The target was arsenate reductase from Flavobacterium.

Target sequence: MIEVLHNPRCGKSRNCLAFLDEKNIEYTIVKYLENPLDTNEIEILLKKLNLEPIDLIRQKEPIWIENYKGKKLSRKELIKVIQKNPILIERPIVISKNYAVIARDLSKSEVLFNKVLGNQS

Starting binder sequence: GVVRIVERAGRGELSSRELDRRLRRVARAALRRGEEDELFEMLADMYVEAAERGSSRRNRLYLAAIARMIRILQVEPLQ

Modelled complex:
């Protein structure tokens, strides 16, 4: 089952759902702003994304700039920051069993997006 | 629009209730037009620039208003 970390206030996040709908792909919406991921879930997500925590973080957010920018934070500390501040999570994210992709620009992410959707045999 | 609103907030010219009302109106319009991503980018750039100016009361109120707008735009329920 495909899961999508979705923020309805984000146009790119809505475009991602429209794309999945057009392709008749079943998915569930993860309302991560209302029900934040715990640290274990964030670790699993990062593994599927093949990203370091800093790459998941929206670094233009005021809460990041005000409290964390320029600080030397360990990997574990960064995951805790993400857990405490779910708005920092880049979105949308399309998640499959083994892979995930940040799907903000479908044309730039097409290769990875197809991998998540299983278009690679 | 939103630039004038946050500037007025920085000058202390708007109550919290008036600020919220105006910011929510901007957020609804941006979402209706599909411009919320562009608005976020502009607001984020304004925040970064202002955060480097120092800690005057005017600048703190200005930063708070921008951060408030970003939260309303991305998260909070609109009427």
């Amino acid at each position: 089952m495909i899961e999508v970390l979705h923020n309805p206030r984000c146009g790119k996040s809505r475009n991602c759902l429209a794309f999945l709908d057009e392709k008749n792909i079943e998915y569930t919406i993860v309302k991560y702003l209302e029900n934040p991921l715990d640290t274990n879930e964030i670790e699993i997500l990062l593994k599927k994304l093949n990203l370091e925590p800093i790459d998941l973080i929206r670094q233009k957010e005021p809460i990041w700039i005000e409290n964390y920018k320029g600080k030397k934070l360990s990997r574990k500390e960064l995951i805790k920051v993400i857990q405490k501040n779910p708005i920092l999570i880049e979105r949308p994210i399309v998640i499959s069993k083994n892979y995930a992709v940040i799907a903000r620009d479908l044309s730039k992410s097409e290769v990875l997006f197809n991998k998540v959707l299983g278009n690679q045999s | 629009g939103v630039v004038r609103i946050v500037e007025r907030a920085g000058r202390g010219e708007l109550s919290s209730r008036e600020l919220d009302r105006r910011l929510r109106r901007v957020a609804r319009a941006a979402l209706r037009r599909g411009e919320e991503d562009e608005l976020f980018e502009m607001l984020a750039d304004m925040y970064v620039e202002a955060a480097e100016r120092g800690s005057s009361r005017r600048n703190r109120l200005y930063l708070a208003a921008i951060a408030r707008m970003i939260r309303i735009l991305q998260v909070e329920p609109l009427q």

All structures and outcomes described here came from computation rather than measurement.

Following the substitution of binder Leu78 to Pro, predicted binding to the target was essentially unaltered. The leucine, in the C-terminal tail, had rested against target Arg9, whereas the proline made no consistent contact. That packing therefore seemed dispensable, and the starting sequence remained the working design.

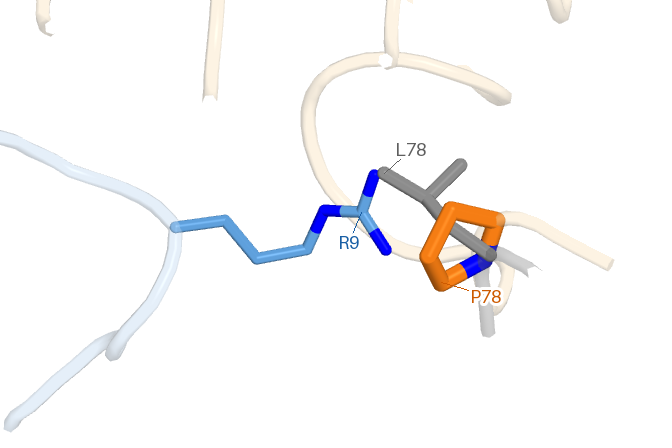
Binder Leu78 to Pro beside target Arg9, with the old side chain in gray, the new one in orange and the target in blue. The close-ups each come from a single predicted structure, whose polar contacts are dashed; the text counts only contacts that most of the models share.

Our model suggested that changing binder Arg58 to Glu, in helix 4, enhanced recognition of the target. Neither side chain made a lasting contact with it, so the contacts did not explain the gain, although a more negative binder might suit a site rich in arginine and lysine. Glu58 was carried forward.

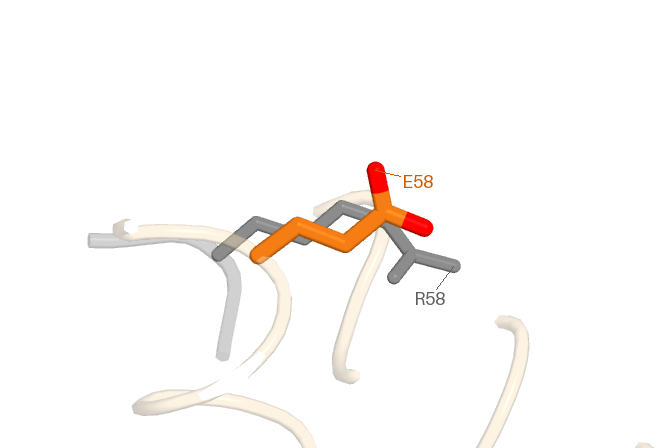
Binder Arg58 to Glu, with no target residue near enough to be drawn.

With binder Glu41 to Arg, Ile72 to Glu and Leu73 to Ile together, modelled binding weakened sharply, and the binder could no longer be placed reliably. Glu41, in helix 3, had formed a salt bridge with target Lys60, while both helix 4 residues had hydrogen-bonded to target Arg9 through their backbones. Reversing the charge opposite a lysine was a plausible cause, but this design alone could not separate the three substitutions. None was kept.

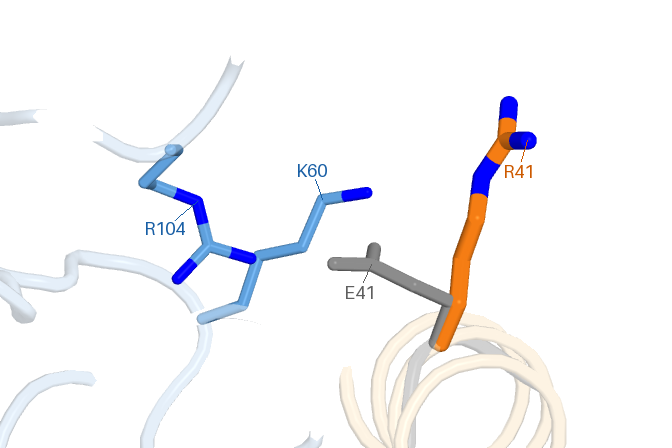
Binder Glu41 to Arg, overlaid on the working design's pose, near target Lys60 and Arg104.

Following the change of binder Asp37 to Tyr, in helix 3, predicted binding was greatly reduced, and no dependable arrangement of the complex emerged. The aspartate had hydrogen-bonded to the backbone of target Gly11 and Lys12 and paired with the charge of that lysine. A small carboxylate suits the exposed amides at the start of a helix, and a bulky, neutral ring could probably fill neither role. Asp37 stayed.

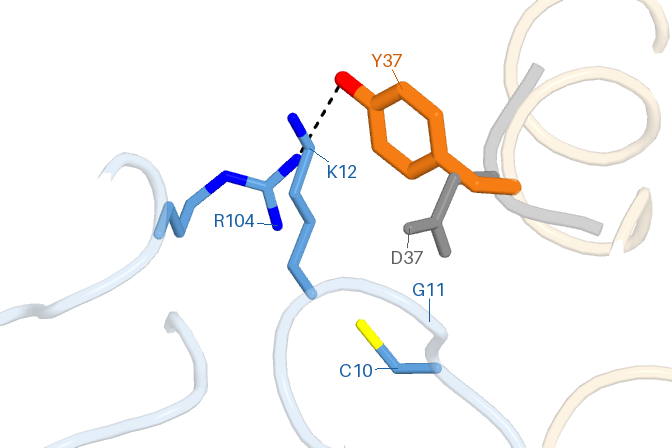
Binder Asp37 to Tyr with target Cys10, Gly11, Lys12 and Arg104.

The model indicated that binder Ala51 to Tyr improved recognition of the target. From this position farther along helix 3, alanine had only grazed target Ile65, while tyrosine lay against both Ile65 and Glu66. A backbone hydrogen bond from binder Gln74 to target Asn7 was also gained. The larger side chain probably covered surface that a methyl group could not reach, and this became the working design.

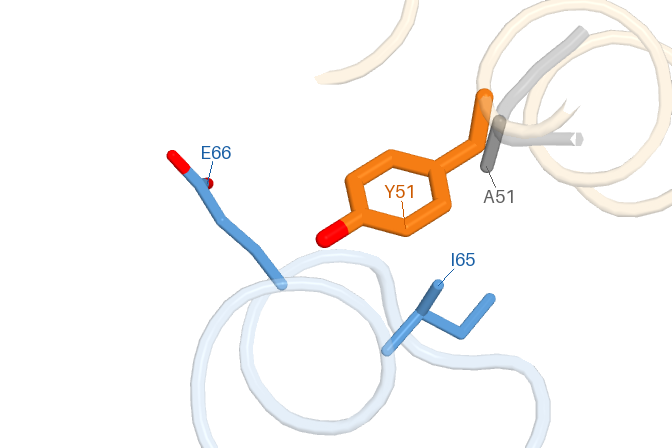
Binder Ala51 to Tyr beside target Ile65 and Glu66.

With binder Gln74 to Glu, in helix 4, computed binding improved. The glutamine had hydrogen-bonded to target Arg58, Glu61 and Arg91. Glutamate, nearly identical in shape, formed salt bridges with both arginines while keeping the backbone hydrogen bond to target Asn7 and the packing against target Ile87. The new charge pairs apparently outweighed the cost of sitting near the like charge of Glu61, and the substitution was retained.

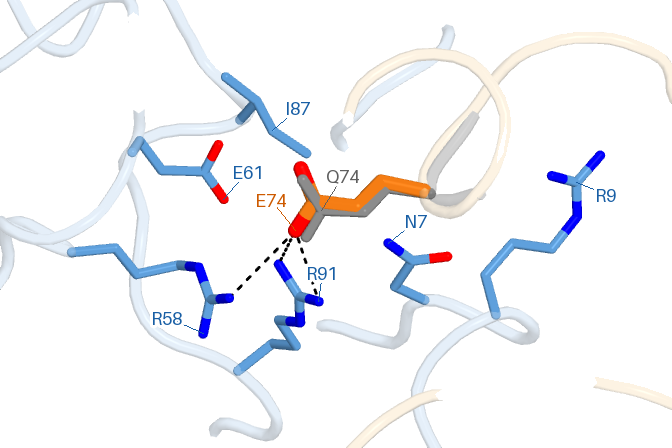
Binder Gln74 to Glu among target Asn7, Arg9, Arg58, Glu61, Ile87 and Arg91.

Following the combined substitutions of binder Gly34 to Asn, Glu36 to Asp and Asp45 to Lys, predicted binding was enhanced. In the loop before helix 3, Asn34 hydrogen-bonded to target Arg14, which the glycine had scarcely reached. Within the helix, Asp36 preserved the glutamate's salt bridge to Arg14 and its hydrogen bond to the backbone of target Gly11. Asp45 had only brushed target Lys60, and Lys45 found no regular partner. The new hydrogen bond may have helped, but no substitution could be credited individually. All three entered the working design.

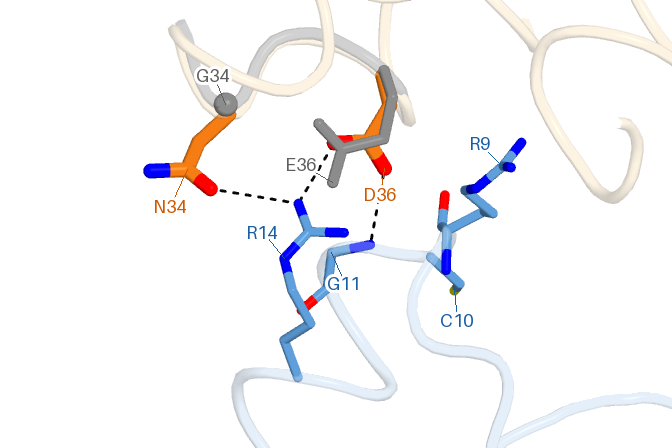
Binder Glu36 to Asp and Gly34 to Asn near target Arg9, Cys10, Gly11 and Arg14.

Our model suggested that binder Glu76 to Asp severely hindered recognition of the target. Both versions of this tail residue carried the same charge and made a backbone hydrogen bond to target Arg9, so the contacts left the loss unexplained. The working design kept Glu76.

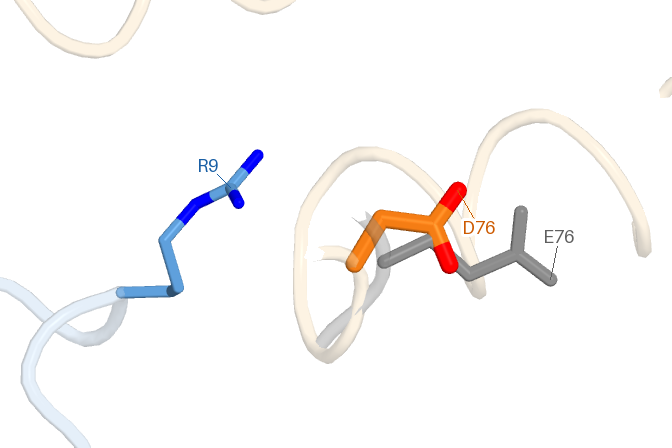
Binder Glu76 to Asp beside target Arg9.

With binder Leu31 to Tyr, in helix 2, modelled binding fell steeply. The leucine had packed against target Arg9, and the tyrosine reached both Arg9 and Arg14, but the salt bridge between binder Asp37 and target Lys12 disappeared. The larger ring may have disturbed the neighbouring polar contacts by more than its extra packing was worth. Leu31 was retained.

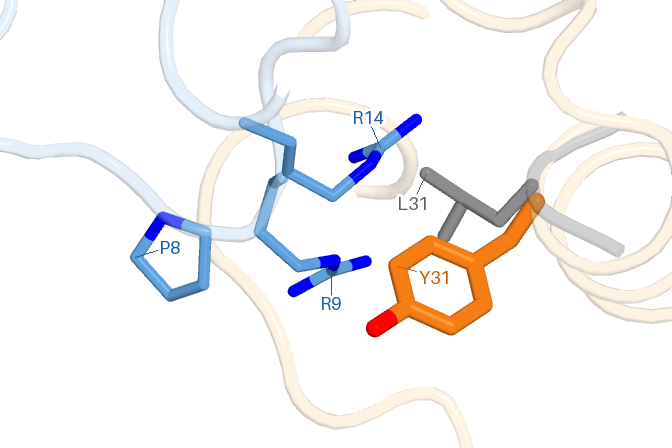
Binder Leu31 to Tyr with target Pro8, Arg9 and Arg14.

Following the substitution of binder Glu41 to Arg on its own, predicted binding was greatly reduced, leaving the binder's position uncertain. The salt bridge partner of target Lys60 had been replaced by a positive side chain, which the lysine presumably repelled. This substitution could thus have been enough to account for the earlier loss, although its companions at positions 72 and 73 were not thereby shown to be harmless. Glu41 stayed.

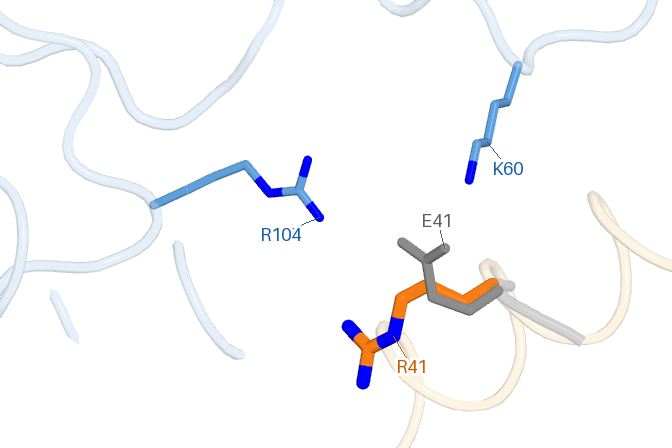
Binder Glu41 to Arg near target Lys60 and Arg104.

The model indicated that binder Phe40 to Met, Ala44 to Trp and Glu74 to Asp together strongly impaired recognition, and it gave no trustworthy complex. On helix 3, Phe40 had lain across target Arg58, Lys60 and Glu61, with Ala44 against Lys60. Methionine lacked the flat ring, tryptophan may have been too large for the alanine's place, and the shorter Asp74 may have fallen short of target Arg58 and Arg91. Any of these could have contributed, and the design was set aside.

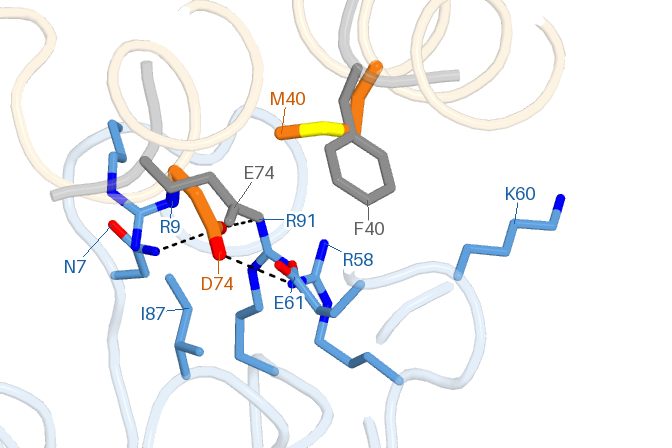
Binder Glu74 to Asp and Phe40 to Met among target residues including Arg58, Lys60, Glu61 and Arg91.

With binder Tyr51 to His, computed binding held roughly steady. Histidine kept the tyrosine's packing against target Ile65 and added a hydrogen bond to target Glu66, while binder Asp37 lost its hydrogen bond to the backbone of target Gly11. Either ring seemed able to cover the isoleucine, and the polar changes may have offset each other. The working design kept Tyr51.

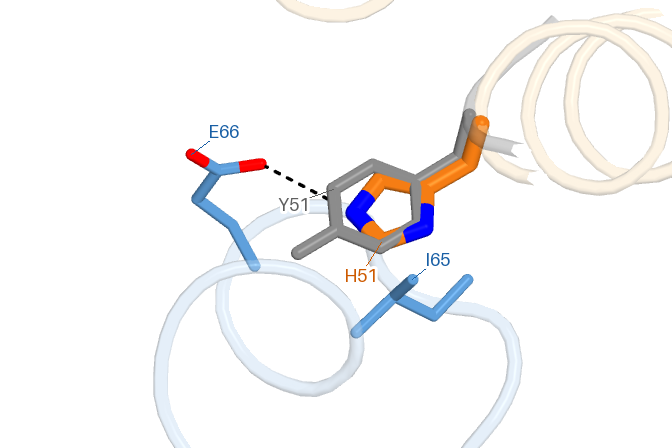
Binder Tyr51 to His beside target Ile65 and Glu66.

Following the changes of binder Glu41 to Asp, Leu73 to Gln and Val75 to Asp, predicted binding was much reduced, with no well-defined binding mode. Asp41 kept the negative charge but may have been too short to bridge to target Lys60. Leu73 had made a backbone hydrogen bond to target Arg9, which Val75 only skimmed, and making both polar could have unsettled the end of helix 4. These effects could not be disentangled, and the working design was unchanged.

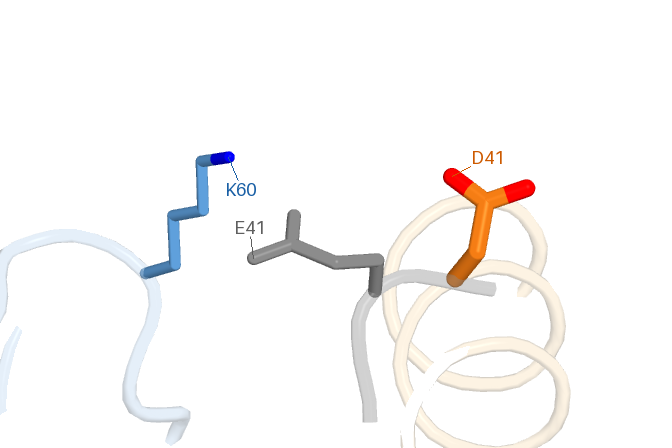
Binder Glu41 to Asp, overlaid on the working design's pose, beside target Lys60.

Our model suggested that binder Leu31 to Phe hindered recognition of the target. Like leucine, the ring packed against target Arg9, but binder Asn34 lost its hydrogen bond to target Arg14 and binder Phe40 lost contact with target Lys60. The penalty was milder than with tyrosine, yet both aromatics cost contacts elsewhere, which hinted at limited room here. Leu31 again stayed.

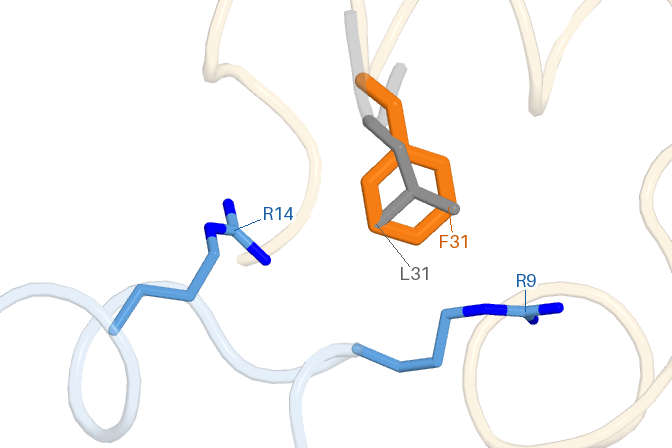
Binder Leu31 to Phe with target Arg9 and Arg14.

With binder Asp36 to Val, Tyr47 to Ile and Tyr51 to Lys, all in helix 3, modelled binding weakened drastically and the complex became uncertain. Valine could not reproduce the aspartate's polar bonds to target Gly11 and Arg14. Also gone were the ring of Tyr47, which had covered target Pro62 and Ile65, and that of Tyr51, which had shared Ile65. With both ends of the helix altered, the loss could not be assigned to either, and nothing was carried forward.

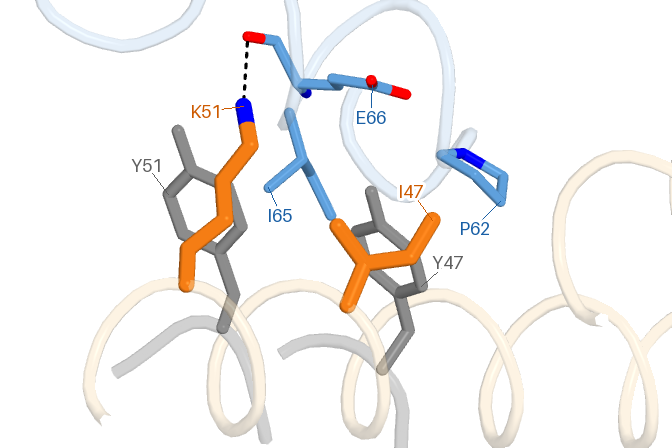
Binder Tyr47 to Ile and Tyr51 to Lys near target Pro62, Ile65 and Glu66.

Following the substitution of binder Asp36 to Pro, predicted binding was greatly reduced, and the model settled on no convincing placement. Proline removed the carboxylate that had engaged target Arg14 and the backbone of target Gly11, and it may also have distorted the start of helix 3. Since glutamate and aspartate had both made these contacts, the acidic group was probably what mattered. Asp36 was kept.

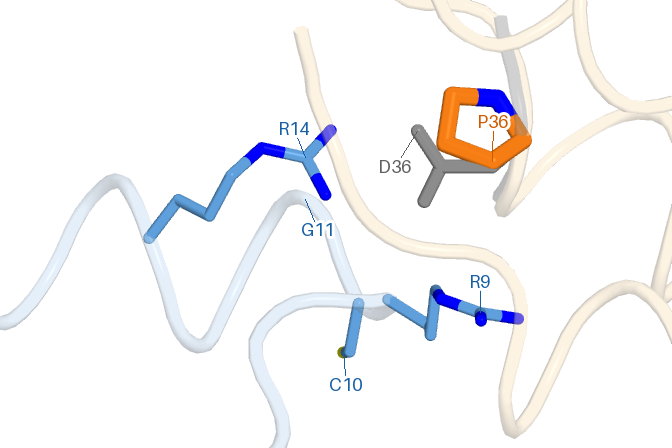
Binder Asp36 to Pro, overlaid on the working design's pose, with target Arg9, Cys10, Gly11 and Arg14.

The best design overall carried Gly34 to Asn, Glu36 to Asp, Asp45 to Lys, Ala51 to Tyr, Arg58 to Glu and Gln74 to Glu. It was predicted to bind far better than the starting sequence, through a confidently modelled interface.

Final binder sequence: GVVRIVERAGRGELSSRELDRRLRRVARAALRRNEDDELFEMLAKMYVEAYERGSSRENRLYLAAIARMIRILEVEPLQ

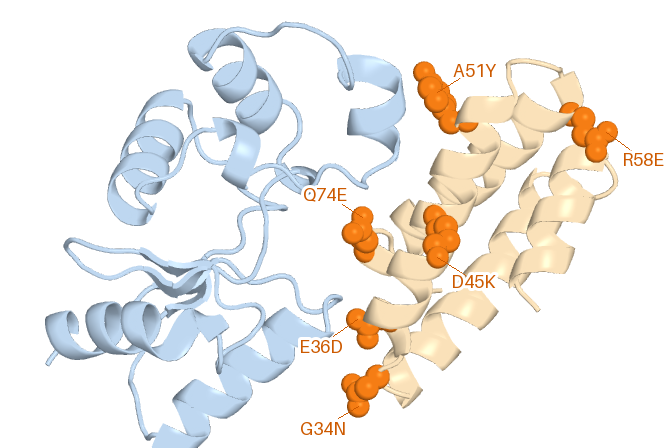
The whole final complex, with the target in pale blue, the binder in pale orange and the side chains that differ from the start as orange spheres.

Taken together, the predictions favored a binder that met this target's basic residues with well-placed acids: Asp or Glu at binder position 36 for target Gly11 and Arg14, Asp37 for target Gly11 and Lys12, Glu41 for target Lys60, and Glu74 for target Arg58 and Arg91. They also favored a ring, Tyr or His, at position 51 over target Ile65, and leucine at 31 against target Arg9. In the preferred model, binder Phe40 and Ala44 packed on the target loop around Lys60, binder Tyr47, Ala67 and Ile70 surrounded target Pro62, binder Asn34 bonded to target Arg14, and the binder backbone at 72, 73 and 76 held target Arg9, though none of these contacts was tested in isolation.

The predictions argued against a positive charge at binder position 41, aromatic bulk at 31, and giving up the acids at 36 or 37. Keeping the charge was not always enough either, since position 76 clearly preferred Glu to the shorter Asp.